Target, a flowering-plant Enhancer of rudimentary homolog: MTRRNPSPPSPSLPHFSSSSLKVSATNDSLSSSLNMANRHTIILMQTSQNRSTRTFMDYDSISQAMDGICGLYERKLKDLNPANQNITYDIADLYNFIDGLADMSALVYEHSIQAYLPYDRQWIKQRTLQHLRRMAH

Starting binder, a 117-residue nanobody: QVQLQESGGGLVQAGGSLRLSCAASGSISSFELLGWYRQAPGKQRELVAVIHKNWEFEADSVKGRFTISRDNAKNTVYLQMDSLRPEDTAVYYCNAILMRHKLDLYWGQGTQVTVSS

Structure prediction before any mutation:
């Protein structure tokens, strides 16, 4: 699976802001009162062996979390290659980025049990692939 | 089959401390997730703190004040609650999750924490 810059050949630098939890007219905005006490998807990430690099990122959905993870890798690529106007990568490159993290997992809220369920790095890799495939069509 | 029993709740003044314990009837060393949730009257149950593998973290609302820990030899999970506030008043529930071939989900019965001003 290869992901070209998933956007059309727009020349702008369209950083999709993953922090845009602004409420589009979607179920996300309509269910905001139900999500105030519990975030849906939490990504736990440690980028190096130093525990001070531990962080977490909150998202309103699995899809937004996967987009956020892909965005982290795309930002890294842009920083490494600032002269390139178009960034492309395949799924193996993204997997190498994910596998290079010292630790990674996800907690996903499940309403039917009112609890978070843990998911490992392999699950995250599978979900990013599904996300990229959906974006390519 | 694991049973979870919370203890250590009670009435405490604001600024005070409590330590909640969650004793398991079996080994907790293999659980994927060990956590504390709380539910105040009229509100949804919310996550307070969780242990996942070697990660220990607390929700933003209690970060810096609450600390989750465990003692695998005693099969017990703890929640140290410091600098308590009236908004911390709730029933606190212990939670444990094992995911092998199926989801094994365990909840305790809850312990009341009441923080007076």
């Amino acid at each position: 699976m290869t992901r070209r810059n998933p956007s059309p050949p727009s020349p702008s630098l369209p950083h999709f802001s993953s922090s845009s939890l602004k409420v589009s007219a979607t179920n996300d905005s309509l269910s905001s009162s139900l999500n105030m006490a519990n975030r849906h998807t939490i990504i736990l990430m440690q980028t190096s062996q130093n525990r001070s690099t531990r962080t977490f990122m909150d998202y309103d959905s699995i899809s937004q979390a996967m987009d956020g993870i892909c965005g982290l890798y795309e930002r890294k690529l842009k920083d490494l290659n600032p002269a390139n106007q178009n960034i492309t990568y395949d799924i193996a490159d993204l997997y190498n980025f994910i596998d290079g993290l010292a630790d990674m997992s996800a907690l996903v809220y499940e309403h039917s049990i009112q609890a978070y369920l843990p998911y490992d790095r392999q699950w995250i890799k599978q979900r990013t692939l599904q996300h990229l495939r959906r974006m390519a069509h | 089959q694991v049973q979870l029993q919370e203890s250590g709740g009670g009435l405490v003044q604001a600024g005070g401390s409590l330590r909640l314990s969650c004793a398991a009837s079996g080994s907790i060393s293999s659980f994927e997730l060990l956590g504390w949730y709380r539910q105040a009257p009229g509100k949804q149950r919310e996550l307070v703190a969780v242990i996942h593998k070697n990660w220990e973290f607390e929700a933003d609302s209690v970060k810096g004040r609450f600390t989750i820990s465990r003692d695998n030899a005693k099969n017990t999970v703890y929640l140290q609650m410091d600098s308590l506030r009236p908004e911390d008043t709730a029933v606190y529930y212990c939670n444990a999750i094992l995911m092998r071939h199926k989801l094994d989900l365990y909840w305790g019965q809850g312990t009341q924490v009441t923080v007076s001003s």

The site lies mostly on the target's strands. The binder's CDR2 meets a patch that includes target L44, R54, D103 and L107, while CDR1, CDR3 and several framework residues cover target I113 to P118. Numbering is sequential along each chain and follows no antibody scheme.

All structures and binding changes here are computed by a model, and none is measured. Each variant makes one or more swaps in the incumbent, the best binder so far, and is compared with it.

## Positions 33, 54 and 55

Binder L33 touches target P118, binder N54 makes a backbone hydrogen bond to target R54, and binder W55 lies against target L44, M45, Q46, R54 and D103. What does L33M/N54M/W55D do?

Result: The variant is predicted to bind worse. In a shifted pose, M33 adds target L107 and Y116, M54 has no stable partner, and D55 forms salt bridges with target R51 and R54. These probably fail to replace the broad packing of tryptophan, though no swap is isolated.

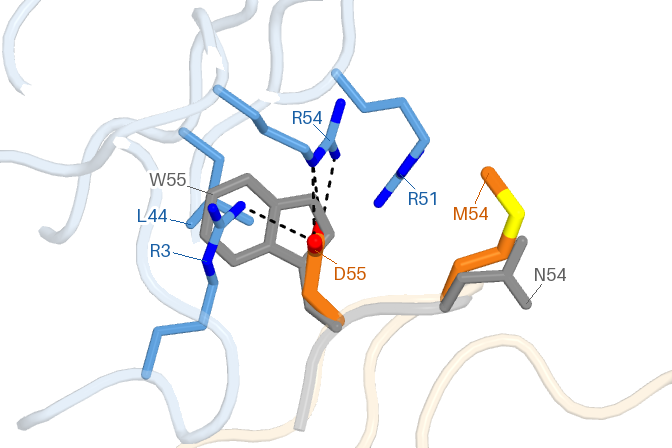
W55D and N54M near target L44, R51 and R54, with the old binder overlaid on the new pose, old side chains gray, new ones orange and target residues blue. Each close-up shows one of several predicted models, with close polar atoms joined by dashes; the description keeps to bonds found in a majority of the models.

## Positions 95 and 99

In CDR3, N95 grazes target A115 and M99 rests on target P118. How does N95F/M99F fare?

Result: It is predicted to be severely damaging. No reliable pose emerges, so contacts cannot explain the loss. One or both rigid rings may simply lack room.

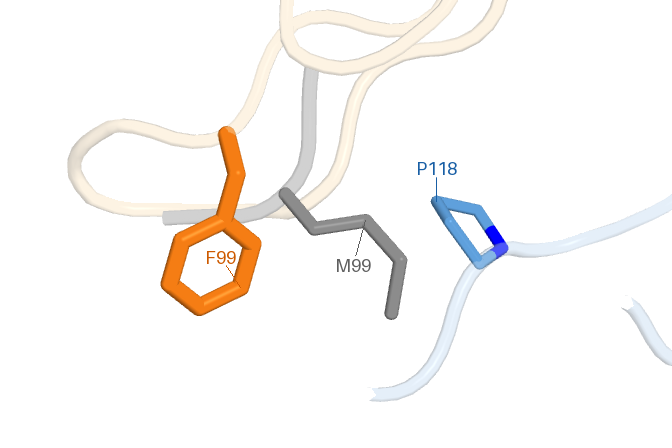
M99F beside target P118, with the variant overlaid on the earlier pose.

## Positions 52 and 105

Binder H52 hydrogen-bonds to target S105 and touches target L107 and P118, while binder L105 meets target I113. What follows from H52V/L105S?

Result: The variant is far inferior by the score. The binder docks differently, and neither new residue keeps a lasting contact. Shortening both side chains probably removes support for the original pose.

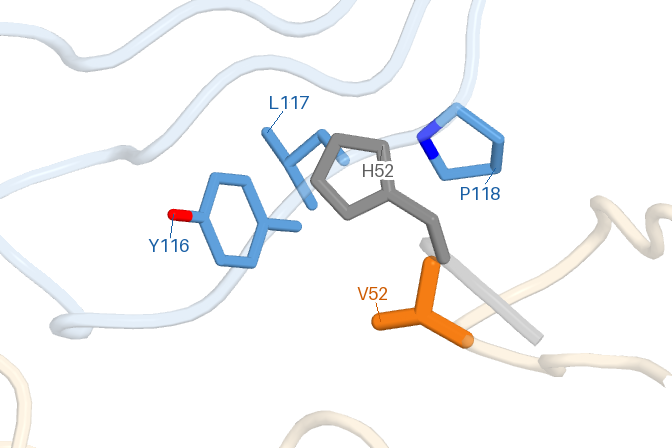
H52V with target Y116, L117 and P118, the old binder overlaid on the new pose.

## Position 97

I97 in CDR3 leans on target L117. What happens with I97Y?

Result: The swap is predicted to be damaging. Y97 reaches both L117 and P118 of the target, but binder M99 loses its contact with that proline. The larger ring may crowd its neighbours.

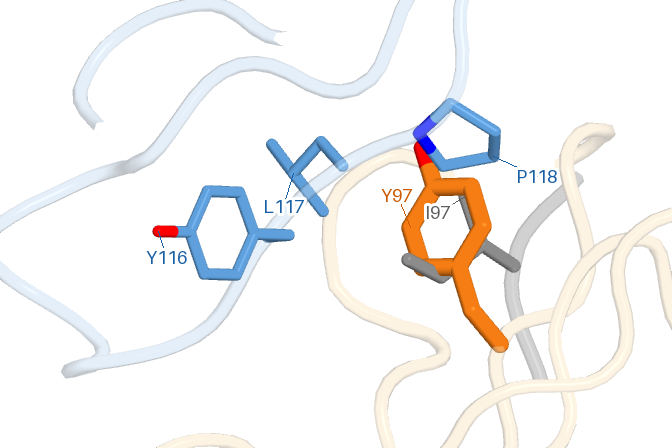
I97Y beside target Y116, L117 and P118.

## Positions 33 and 105

Binder L33 and L105 touch target P118 and I113, respectively. How does L33R/L105M compare?

Result: Predicted binding is worse. Both contacts persist, and R33 adds a hydrogen bond to the backbone of target Y116. The contacts do not account for the loss, although placing a charge against this largely nonpolar patch could be costly.

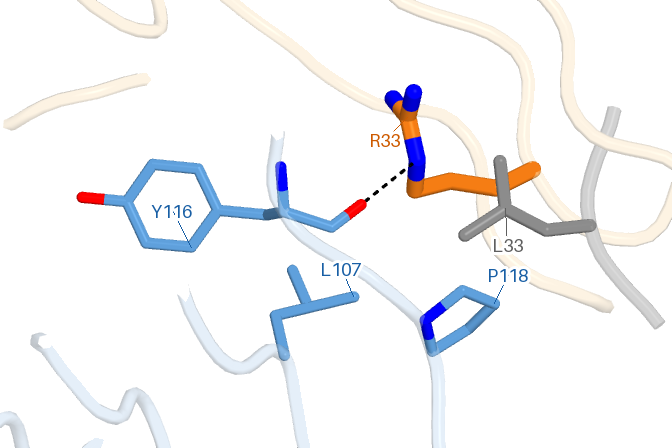
L33R near target L107, Y116 and P118.

## Positions 54, 55 and 95

Binder N54 contacts target R54, binder W55 supplements its packing with a hydrogen bond to target D103, and binder N95 brushes target A115. What comes of N54D/W55Y/N95Y?

Result: The variant is predicted to bind far worse and cannot be placed with confidence. Losing the tryptophan or crowding position 95 could be responsible, but the swaps cannot be judged separately.

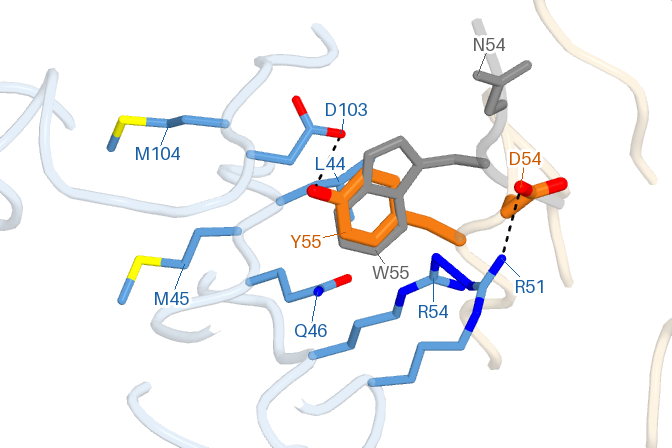
W55Y and N54D among target L44, Q46, R51, R54 and D103.

## Position 102

K102 in CDR3 has no consistent contact with the target. Does K102G matter?

Result: It is predicted to be tolerated, with essentially no change, and the starting design remains the incumbent. G102 has no partner either, which suggests that this side chain contributes little.

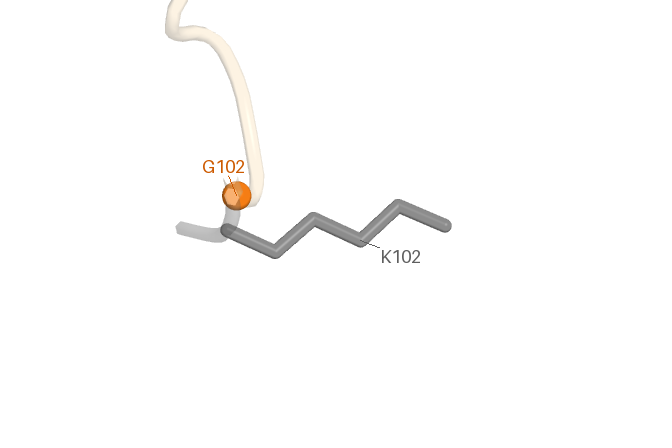
K102G, with no target residue near enough to draw.

## Positions 54 and 104

Binder N54 has its backbone hydrogen bond to target R54, while binder D104 makes no stable contact. What is the effect of N54D/D104S?

Result: The pair is predicted to be advantageous, and the variant becomes the incumbent. D54 keeps the backbone bond and adds salt bridges to target R51 and R54, which plausibly outweigh repulsion from nearby target D103. Binder V50 also gains target L107, and binder H52 gains target L44. S104 has no partner, but an indirect contribution remains possible.

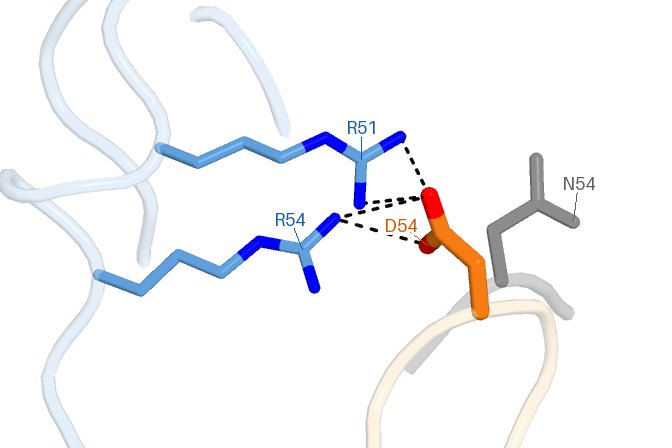
N54D beside target R51 and R54.

## Position 52

Binder H52 now sits against target L44, L107 and P118. How does H52L fare among these nonpolar neighbours?

Result: Predicted binding is far worse, with no dependable pose. This single swap suggests that hydrophobicity is not enough here, and that the flat shape or polar nitrogens of histidine matter.

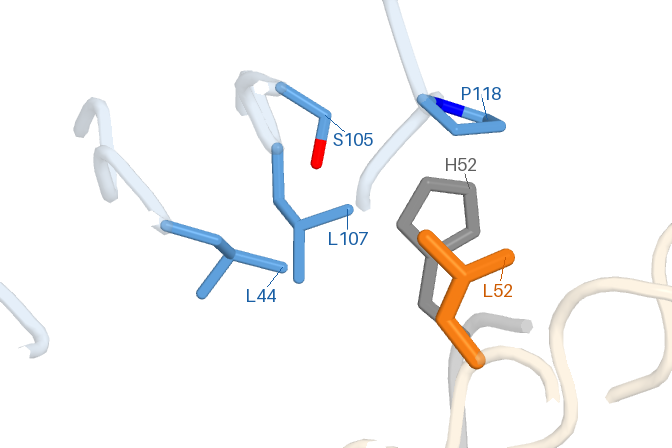
H52L among target L44, S105, L107 and P118, with the variant overlaid on the earlier pose.

## Position 99

Binder M99 lies on target P118. What does the shorter side chain of M99T do?

Result: The variant is about level by the score and is not kept. The pose shifts and T99 only skims the proline, so close packing from this position appears dispensable.

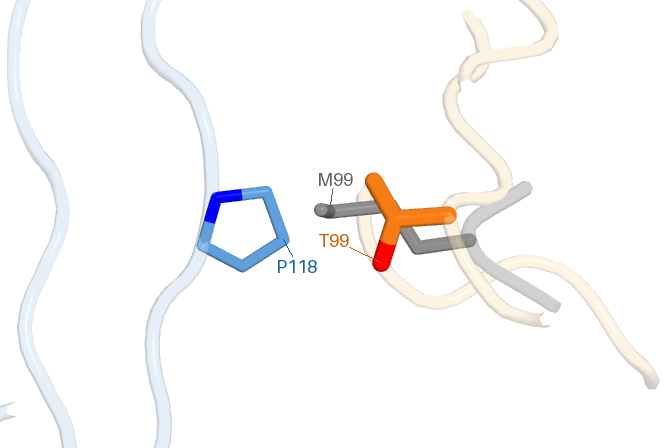
M99T near target P118, the old binder overlaid on the new pose.

## Positions 53 and 105

Binder K53 forms a salt bridge with target D103, and binder L105 touches target I113. What about K53L/L105Q?

Result: The swaps are predicted to be tolerated, with no real gain, so the incumbent stays. The pose moves and L53 loses the salt bridge, while Q105 still touches target I113 and hydrogen-bonds to its backbone. Gains and losses may cancel, or both may be small.

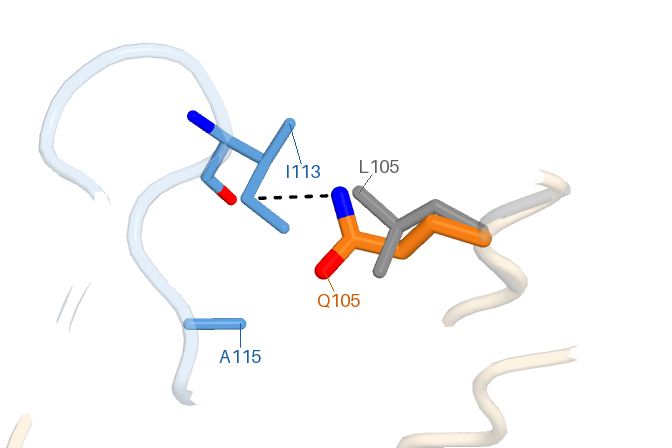
L105Q near target I113 and A115, the old binder overlaid on the new pose.

## Position 103

L103 in CDR3 rests against target L117. How does L103P compare?

Result: It is superior by the score and is carried forward. P103 keeps the same contact, and proline's restricted backbone may help hold the loop in a suitable shape. Elsewhere, binder W55 and F57 gain target M1 and binder D60 pairs with target R3, while some packing on target L44 and L107 disappears.

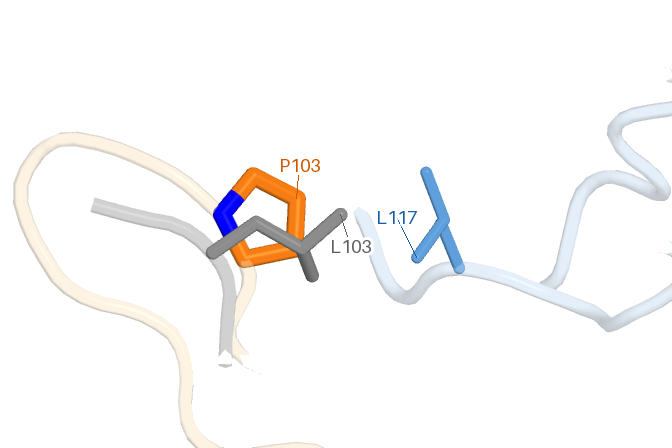
L103P beside target L117, the old binder overlaid on the new pose.

## Positions 33, 57 and 58

Binder L33 touches target P118. In CDR2, F57 meets target M1, I42 and F56, while E58 has no regular partner. What does L33T/F57Y/E58Y bring?

Result: The variant is predicted to bind better and takes over as incumbent. Y57 lies against target I42, F56 and D58 and hydrogen-bonds to the last. T33 only grazes target P118, Y58 has no stable contact, and the contacts with target M1 and R3 go. Binder W55 gains target F56. A better overall fit of CDR2 is plausible, but no single swap or bond can take the credit.

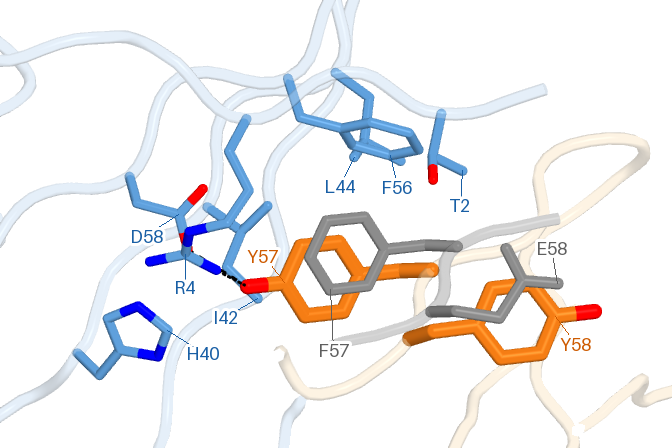
F57Y and E58Y with target I42, L44, F56 and D58.

## Positions 56, 57 and 58

Binder Y57 contacts target I42, F56 and D58. It is flanked by E56, which brushes target F56, and the unengaged Y58. What happens with E56Q/Y57W/Y58M?

Result: This variant is inferior by the score. W57 keeps target I42 and F56 but loses D58, and its neighbours gain nothing. Farther away, binder I97 loses target P118 and binder W107 loses target A115, so the bulkier ring may disturb how the binder sits.

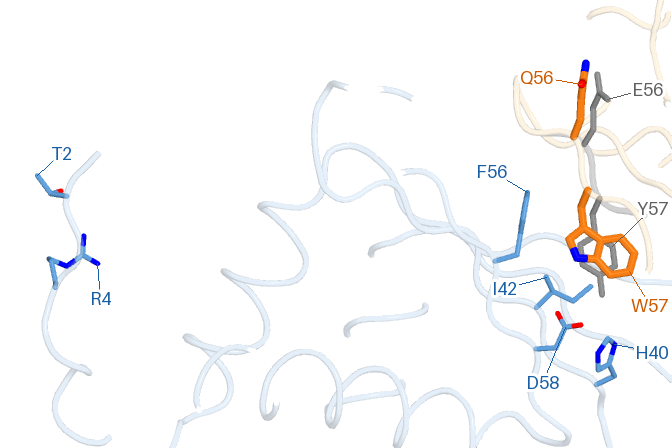
Y57W and E56Q near target I42, F56 and D58.

## Positions 55, 56 and 57

Binder W55 and Y57 hydrogen-bond to target D103 and D58, respectively, and binder E56 lightly touches target F56. How does W55F/E56Q/Y57R fare?

Result: It is predicted to be highly damaging. R57 forms a salt bridge with target D58 and Q56 changes little, but F55 loses target Q46 and D103. Binder D54 also loses its salt bridge to target R54. A likely contributor is that phenylalanine lacks both the reach and the hydrogen-bond donor of tryptophan.

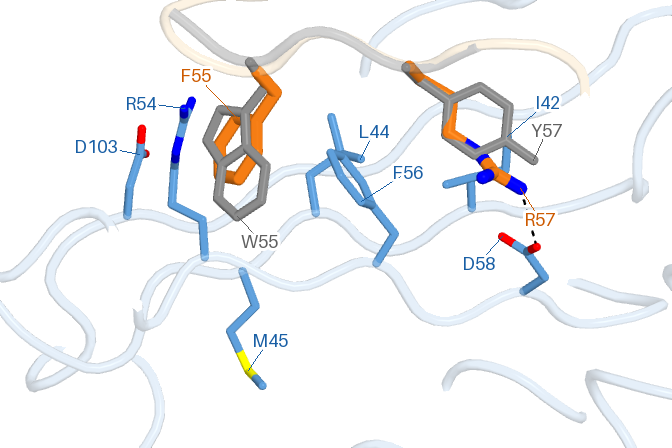
W55F and Y57R among target L44, R54, F56, D58 and D103, the old binder overlaid on the new pose.

## Positions 53, 54 and 56

Binder K53 pairs with target D103, binder D54 pairs with target R51 and R54, and binder E56 skims target F56. What follows from K53Y/D54K/E56D?

Result: The variant is predicted to bind worse. Y53 touches target D103, K54 forms a salt bridge with it, and D56 remains marginal. The bridges to the arginines vanish, as does binder W55's hydrogen bond. A positive charge beside those arginines is the likeliest problem, though it is not tested alone.

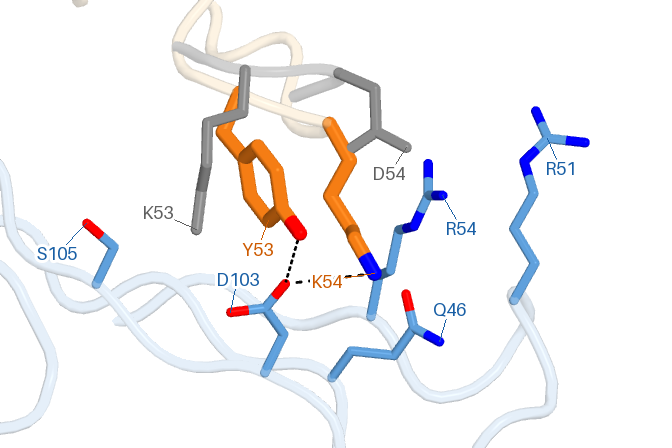
D54K and K53Y near target R51, R54 and D103.

## Positions 57 and 105

Binder Y57 hydrogen-bonds to target D58, and binder L105 meets target I113. What does Y57F/L105V do?

Result: Predicted binding is about the same, and the incumbent stays. F57 loses the hydrogen bond but touches target R39, I42 and F56, while V105 keeps target I113. The ring at position 57 seems to matter more than its hydroxyl.

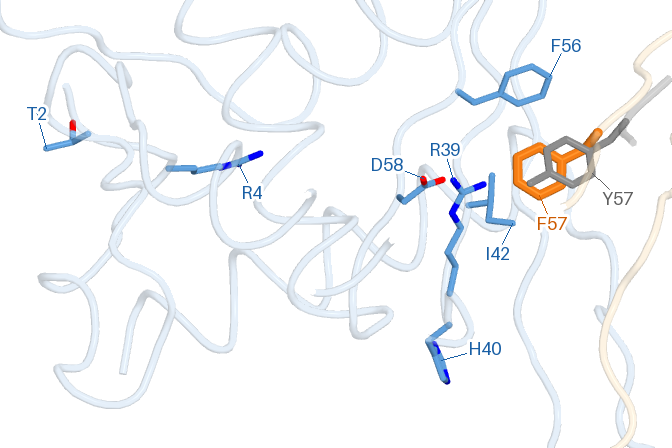
Y57F near target R39, I42, F56 and D58.

## The final design

The overall best carries L33T/N54D/F57Y/E58Y/L103P/D104S. It is far superior to the start by the score, and its interface is predicted with confidence.

Final binder: QVQLQESGGGLVQAGGSLRLSCAASGSISSFETLGWYRQAPGKQRELVAVIHKDWEYYADSVKGRFTISRDNAKNTVYLQMDSLRPEDTAVYYCNAILMRHKPSLYWGQGTQVTVSS

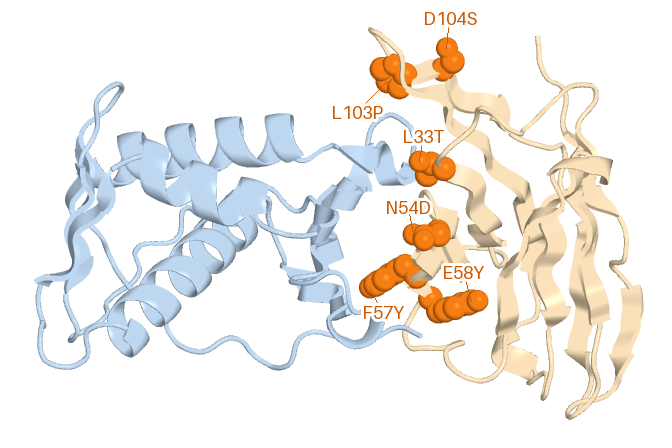
The final complex, with the target pale blue, the binder pale orange and side chains that differ from the start as orange spheres.

## What does this target want?

The predictions favor a CDR2 built around H52 and W55. The histidine sits against target L44, L107 and P118, and the tryptophan spreads across target L44 to Q46, R54 and F56 while hydrogen-bonding to target D103. Every variant replacing either is predicted to bind worse, although only H52 is tested alone. The predictions also favor aspartate at binder position 54, facing target R51 and R54, and tyrosine or phenylalanine at 57, over target I42 and F56.

Along target I113 to P118, they favor mostly nonpolar contacts from binder I97, M99 and L105, with proline at 103 in the same loop. Framework Y37, L47 and W107 also pack here but are never varied. Binder positions 53, 99, 102 and 105 accept some change.

The changes to avoid in the binder are aliphatic residues at 52 and tyrosine at 97. Combined swaps also count, less directly, against aromatic rings at 95, long side chains at 33, lysine at 54, smaller residues at 55, and tryptophan or arginine at 57. A new salt bridge or hydrogen bond does not by itself ensure better predicted binding.